Scientist: The surface this nanobody covers, on a YCII-related domain-containing protein from Acinetobacter, is made of helices and a neighbouring strand.

The target is: MYIIQLQYQKPLEEVDVYLRDHVKWLKQQFECGHFIAAGRKDPVTGGVLFAKNMPLAELEEILKLDPFQAVAQYDITKLDVGLTHADFENLKGI

The starting binder is: QVQLQESGGGLVQPGGSLRLSCAASGLTSKYNAMSWYRQAPGKERELVATTGSSGKLAQYADSVKGRFTISRDNAKNTVSLQMNSLKPEDTAVYYCNLLQFVGGKSKRYWGQGTQVTVSS

Computed backbone of the complex, before any changes:
Amino acid sequence: MYIIQLQYQKPLEEVDVYLRDHVKWLKQQFECGHFIAAGRKDPVTGGVLFAKNMPLAELEEILKLDPFQAVAQYDITKLDVGLTHADFENLKGI
Amino acid sequence: QVQLQESGGGLVQPGGSLRLSCAASGLTSKYNAMSWYRQAPGKERELVATTGSSGKLAQYADSVKGRFTISRDNAKNTVSLQMNSLKPEDTAVYYCNLLQFVGGKSKRYWGQGTQVTVSS
Repeated sequence: MYIIQLQYQKPLEEVDVYLRDHVKWLKQQFECGHFIAAGRKDPVTGGVLFAKNMPLAELEEILKLDPFQAVAQYDITKLDVGLTHADFENLKGI
Repeated sequence: QVQLQESGGGLVQPGGSLRLSCAASGLTSKYNAMSWYRQAPGKERELVATTGSSGKLAQYADSVKGRFTISRDNAKNTVSLQMNSLKPEDTAVYYCNLLQFVGGKSKRYWGQGTQVTVSS
């Protein structure tokens, strides 16, 4: 799976300008099954997205259409989940 | 080194049209989003339109939806912005922007900008 960190580069007021369209984009990615989870960092300095395994170029194309490109930088980490708690074995190999 | 050059700006009457163009050179990847931003005097730079590397999908700011069309020619490494039904509030410097991923990190490149003036 992929972990995508978003680091806000603008004040929260400017980030909020793009929030509605960002959430619309997120919902489309959840609906088509590309994203596993999304969360806001605490403290609110950005967000984190979890995407299922796919070709890296496909993930990059998806991220390039995110309206938050105007206010954030992205950092993609490929994660190969090899070890889980028994209740979370569904994370292996995704 | 990535270089972006905008063209097509100018003076136009309200209701008129302009077509902006941006040529990109020095690209190391074909998977680069290209976008148009604009900055009016005294305002923050704002995202106007974005298209992915295929040119098939586009995103627009609400203020330009239905009036502006972004398009991409991958053979020429150019992106264009067709601006129709122009309004005085579209007056701004328009910047071409390229989004690239290098080692999993996003990186942005900017052109020098082209002035668009819509005078009533």

How do they meet?

Colleague: Nothing here is measured; the structures and outcomes are all computational predictions. Numbering runs sequentially along each chain, without an antibody scheme. The binder's CDR1 and CDR2 loops meet the target helix bearing Glu61, Lys64 and Leu65. CDR3 lies along the target strand around Tyr74, and the framework reaches target Tyr18 and Gln69.

Scientist: How does G52V/K105R/R108K fare? In the binder, Gly52 of CDR2 grazes target Glu61 and Leu65, while in CDR3 Lys105 rests against target Asp75 and Arg108 hydrogen-bonds to the backbone of target Gln69.

Colleague: This mutant is superior by the score and becomes the best design so far. Val52 sits against target Glu61 and Leu65, Arg105 touches target Gln73 and forms a salt bridge with Asp75, and Lys108 keeps the backbone bond. Better packing and charge pairing may outweigh the hydrogen bonds lost by binder Tyr37 and Ser53, but no mutation earns individual credit.

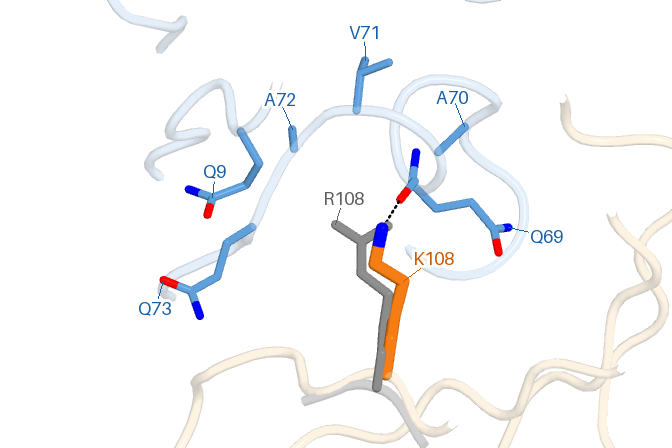
R108K is shown near target Gln69 and Ala72, with the old side chain gray, the new one orange and target residues blue. Throughout, dashed lines are the polar contacts of just the one model drawn; the text counts only contacts that most of the models share.

Scientist: What about Q59F/K108V? Binder Gln59, in CDR2, touches target Leu65 and bonds to its backbone, as Lys108 does to Gln69's.

Colleague: By the score it is far inferior, with no reliable placement. Neither new side chain can hydrogen-bond, which may leave target backbone groups unpaired.

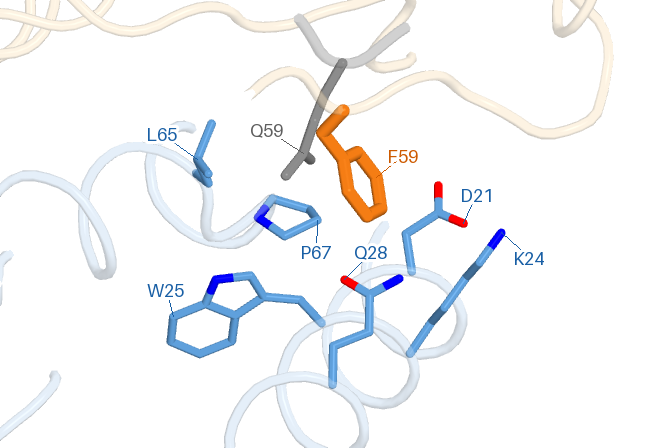
Q59F is shown with target Asp21, Leu65 and Pro67.

Scientist: Take G104R/R105K/S106Q, all in CDR3. Gly104 and Ser106 pair backbone to backbone with target Ile76 and Tyr74, the serine hydroxyl also bonds to Tyr74's backbone, and Arg105 bridges to target Asp75.

Colleague: The mutant is far inferior by the score, and its pose is uncertain. Changing consecutive residues plausibly disturbs the loop's pairing with the target strand.

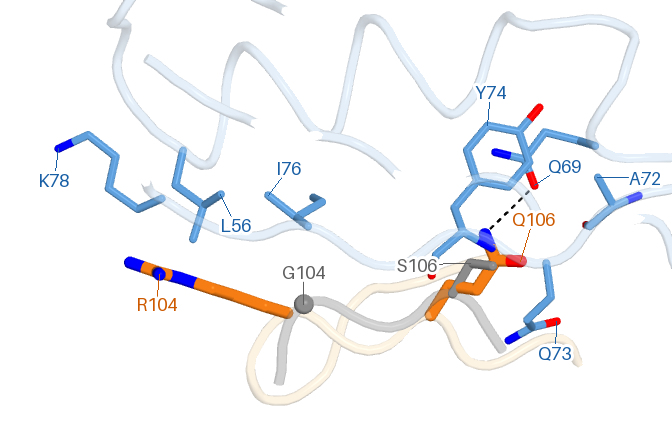
S106Q and G104R appear beside target Gln73, Tyr74 and Ile76.

Scientist: And T50D/G104Y? Thr50 in CDR2 only brushes target Lys64 and Gln69, and Gly104 has its backbone bond to target Ile76.

Colleague: Far inferior by the score, with no convincing complex. Burying aspartate's charge could be costly, or the loop may need a backbone shape that glycine adopts most easily.

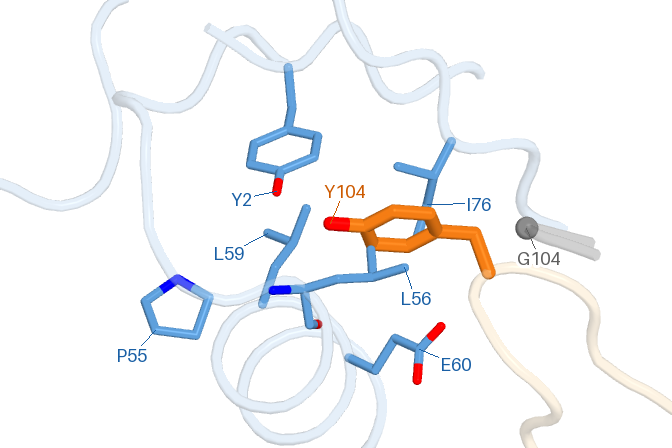
G104Y is laid onto the earlier design's pose, near target Leu56, Glu60 and Ile76.

Scientist: How does K56D/R105K/S106Q do? Lys56 in CDR2 has no consistent partner, while Arg105 and Ser106 hold target Asp75 and Tyr74.

Colleague: It comes out far inferior by the score and cannot be placed with confidence. Sharing R105K/S106Q with an earlier inferior mutant casts suspicion on that pair, without clearing K56D.

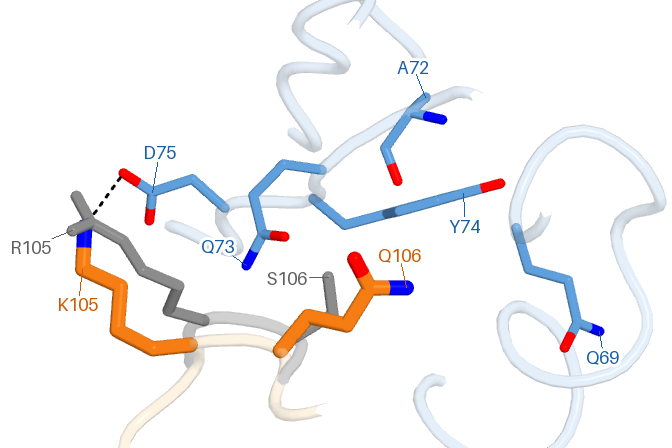
S106Q and R105K are shown with target Gln73, Tyr74 and Asp75.

Scientist: Consider Y31D/L57T. Tyr31 in CDR1 bonds through its backbone to target Lys64, and Leu57 in CDR2 leans on target Leu65.

Colleague: That is superior by the score, so both mutations carry forward. Asp31 keeps the backbone bond and Thr57 still touches Leu65. Aspartate's charge might suit the nearby target lysine, but the contacts themselves don't explain the gain.

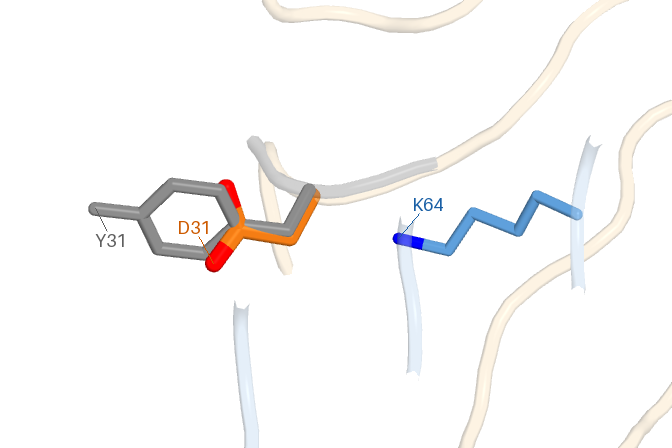
Y31D is shown beside target Lys64.

Scientist: What happens with D31I/A58T/L99S? Binder Asp31 bonds to target Lys64, Ala58 in CDR2 has no regular contact, and Leu99 in CDR3 lies against target Lys64 and Gln69.

Colleague: The result is far inferior by the score, and no dependable pose emerges. Shrinking leucine to serine may leave a gap, though the other mutations could contribute.

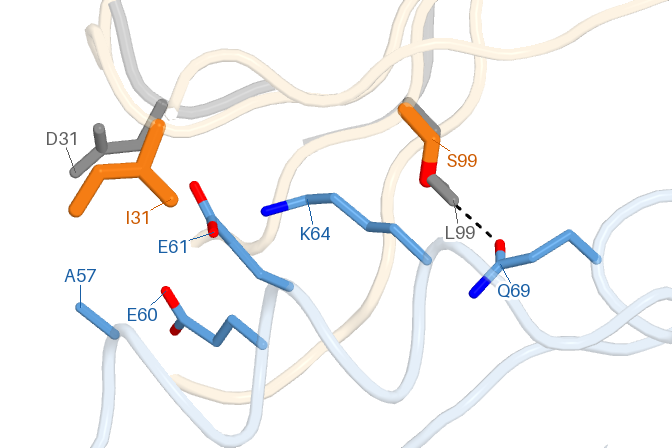
L99S and D31I appear with target Glu61, Lys64 and Gln69.

Scientist: And D31Y/S106Q, where binder Asp31 bonds to target Lys64 and Ser106 to target Tyr74?

Colleague: By the score, far inferior. Both backbone bonds survive, and Gln106 adds contact with target Gln73 while binder Arg105 loses its own. Every mutant containing S106Q has fared badly, suggesting glutamine suits this site poorly, but it is never changed alone.

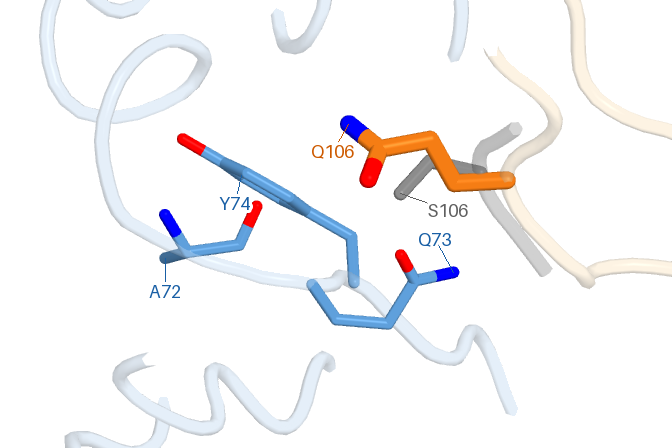
S106Q is shown with target Ala72, Gln73 and Tyr74.

Scientist: V52G/K108R restores two starting residues. Binder Val52 touches target Glu61 and Leu65, and Lys108 bonds to target Gln69. What follows?

Colleague: This mutant is far inferior by the score, with no settled pose. That suggests Val52, Lys108 or both matter in the current design, perhaps because valine fills space that glycine leaves empty.

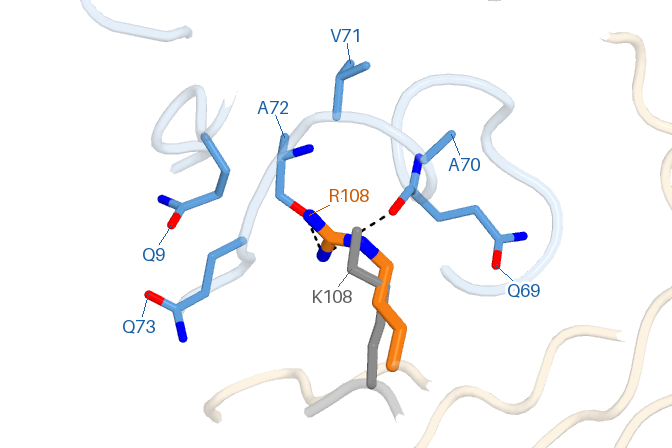
K108R is shown near target Gln69, Ala70 and Ala72.

Scientist: How about N97S/L99H in CDR3? Asn97 just reaches target Gln69, and Leu99 contacts target Lys64 and Gln69.

Colleague: It is far inferior by the score, and its placement is unreliable. Both polar replacements for Leu99 occur in inferior mutants, hinting at a preference for nonpolar packing, although neither is isolated.

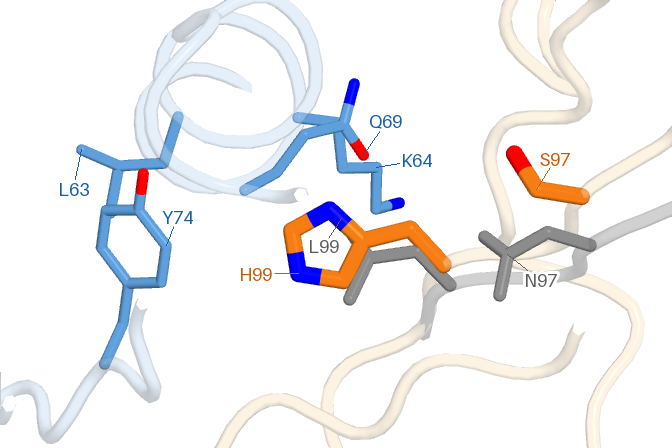
L99H and N97S appear with target Lys64, Gln69 and Tyr74.

Scientist: Take S54K/G104W. Ser54 in CDR2 hydrogen-bonds to target Glu61, and Gly104 pairs with target Ile76.

Colleague: Far inferior by the score, and the binder shifts. Trp104 touches target Gln73 instead of pairing with Ile76, and Lys54 hardly reaches Glu61. Salt bridges form to target Lys24 and Lys64, but binder Ala33, Ser35 and Tyr37 lose contacts. Like arginine and tyrosine, tryptophan may be too bulky at 104.

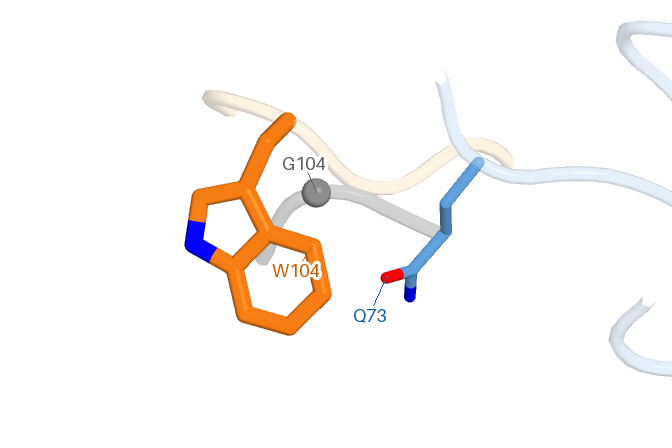
G104W is shown by target Gln73, with the old binder laid onto the new pose.

Scientist: What does F101D do? Phe101 in CDR3 nestles among target Glu60, Leu63, Lys64, Tyr74 and Ile76.

Colleague: On its own it makes the design far inferior by the score, leaving no trustworthy pose. The ring probably fills a largely nonpolar hollow between helix and strand, where aspartate would offer little packing and put negative charge near target Glu60.

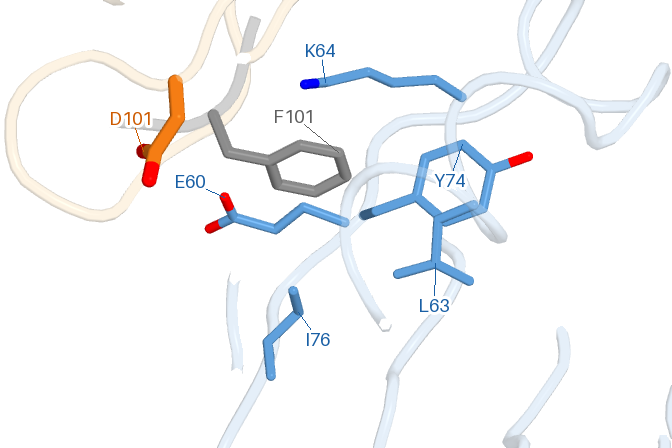
F101D is laid onto the earlier design's pose among target Glu60, Leu63, Lys64, Tyr74 and Ile76.

Scientist: And K108N, at the binder lysine that bonds to target Gln69's backbone?

Colleague: The mutant is far inferior by the score, although Asn108 keeps that bond. Framework Glu44 and Leu47 lose their contacts with target Glu14 and Tyr18. Binder Asp31 gains a salt bridge to target Lys64 but nears the like charges of Glu60 and Glu61. The shorter side chain may preserve its bond at the expense of the wider fit.

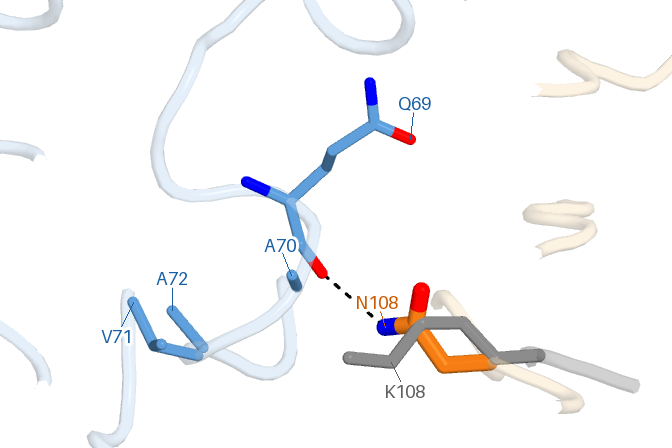
K108N is shown with target Gln69, Ala70, Val71 and Ala72.

Scientist: Consider A33W/K108H. Ala33 in CDR1 sits against target Lys64, and Lys108 bonds to target Gln69.

Colleague: By the score it is far inferior, with no clear docking. Tryptophan may crowd a tight spot, and histidine lacks lysine's reach and dependable charge. Either could be responsible.

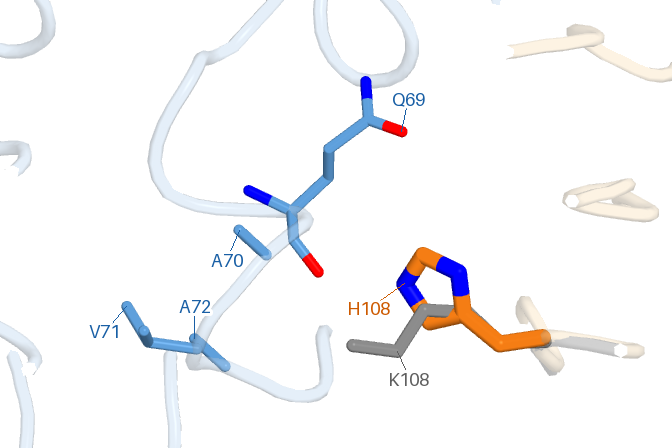
K108H is laid onto the earlier design's pose near target Gln69 and Ala72.

Scientist: What about S106M? Binder Ser106 touches target Tyr74 and bonds to it through both backbone and hydroxyl.

Colleague: This one is superior by the score and becomes the best design so far. Met106 gives up the hydroxyl bond, keeps the pairing and packing with Tyr74, and adds a backbone bond to target Gln73. Binder Tyr37 and Thr50 gain bonds to target Gln69. Glutamine is similar in length and makes similar contacts, so methionine's nonpolar character may be what suits the tyrosine ring.

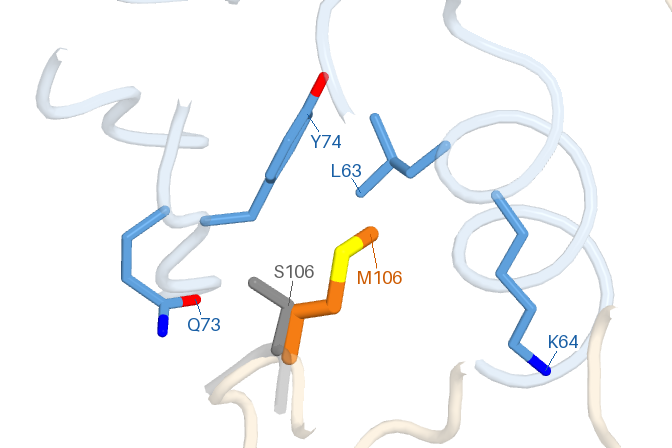
S106M is shown with target Leu63, Lys64, Gln73 and Tyr74.

Scientist: How does A33P/F101L/R105F fare? Binder Ala33 touches target Lys64, Phe101 fills the hollow, and Arg105 bridges to target Asp75.

Colleague: It is far inferior by the score, without a credible pose. Proline could distort CDR1, leucine fills less space, and phenylalanine cannot form a salt bridge, but their effects can't be separated.

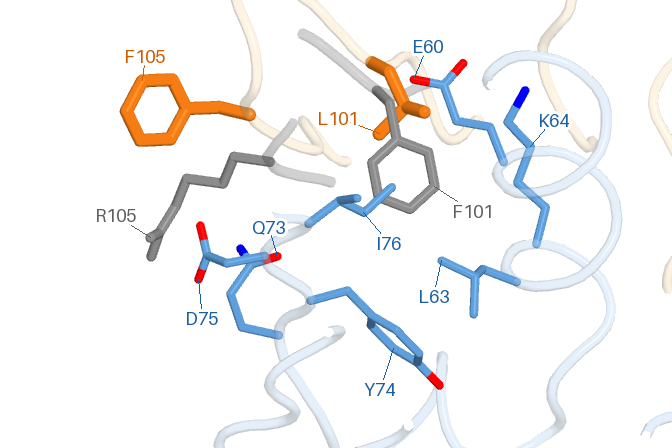
F101L and R105F are laid onto the earlier design's pose near target Leu63, Tyr74 and Asp75.

Scientist: And F101K/K108S? Binder Phe101 occupies the hollow, and Lys108 now bonds to the backbones of target Gln69 and Ala72.

Colleague: Far inferior by the score. The binder adopts a different pose, in which neither new residue keeps a consistent contact. Losing the ring and the backbone bonds together probably unseats CDR3.

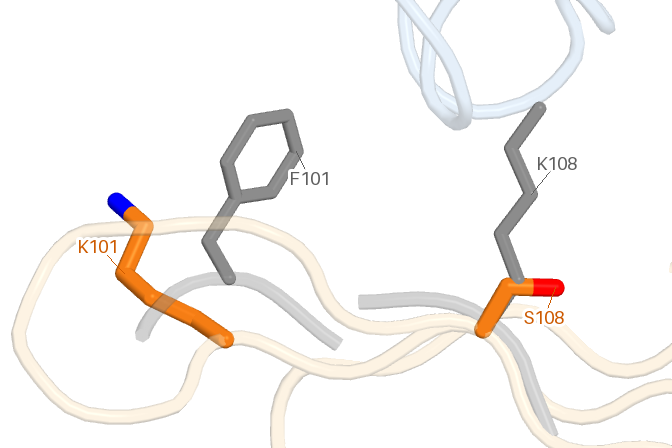
F101K and K108S are shown with the old binder laid onto the new pose and no target residue close enough to draw.

Scientist: Which design is best overall?

Colleague: The one carrying Y31D/G52V/L57T/K105R/S106M/R108K. It is far superior to the start by the score, and its interface is predicted with confidence.

Its sequence is: QVQLQESGGGLVQPGGSLRLSCAASGLTSKDNAMSWYRQAPGKERELVATTVSSGKTAQYADSVKGRFTISRDNAKNTVSLQMNSLKPEDTAVYYCNLLQFVGGRMKKYWGQGTQVTVSS

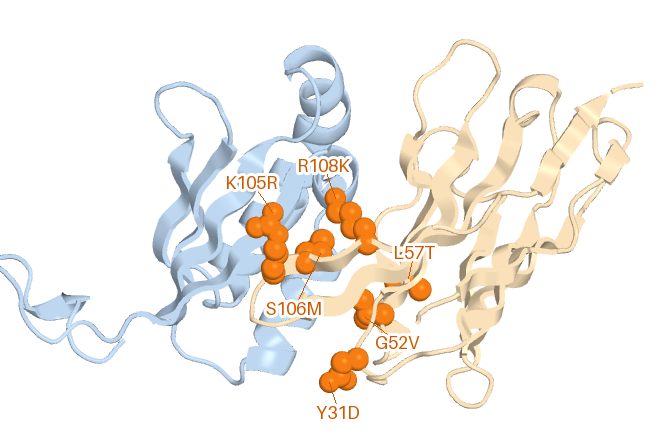
The whole final complex shows the target in pale blue and the binder in pale orange, with side chains that differ from the start as orange spheres.

Scientist: So what does this target want from a binder?

Colleague: The predictions favor a CDR3 that pairs its backbone with the target strand at Tyr74 and Ile76. The clearest evidence comes from single mutations, which support the binder's aromatic Phe101 between helix and strand, nonpolar Met106 against target Tyr74, and long, positive Lys108 reaching the target backbone at Gln69 and Ala72.

Combined mutations more tentatively support the binder's flexible Gly104, Arg105 opposite target Asp75, nonpolar Leu99 and Val52 against the helical surface, and small Ala33. Asp31 and Thr57 are favored as a pair. Around these, binder Ser35, Tyr37 and Thr50 hydrogen-bond to target Gln69, and framework Leu47 holds target Tyr18.

The predictions disfavor charge at binder position 101 and shorter side chains at 108, and, less certainly, bulk at 33 or 104, polar residues at 99 and glutamine at 106. New salt bridges alone don't ensure stronger predicted binding when contacts elsewhere are lost.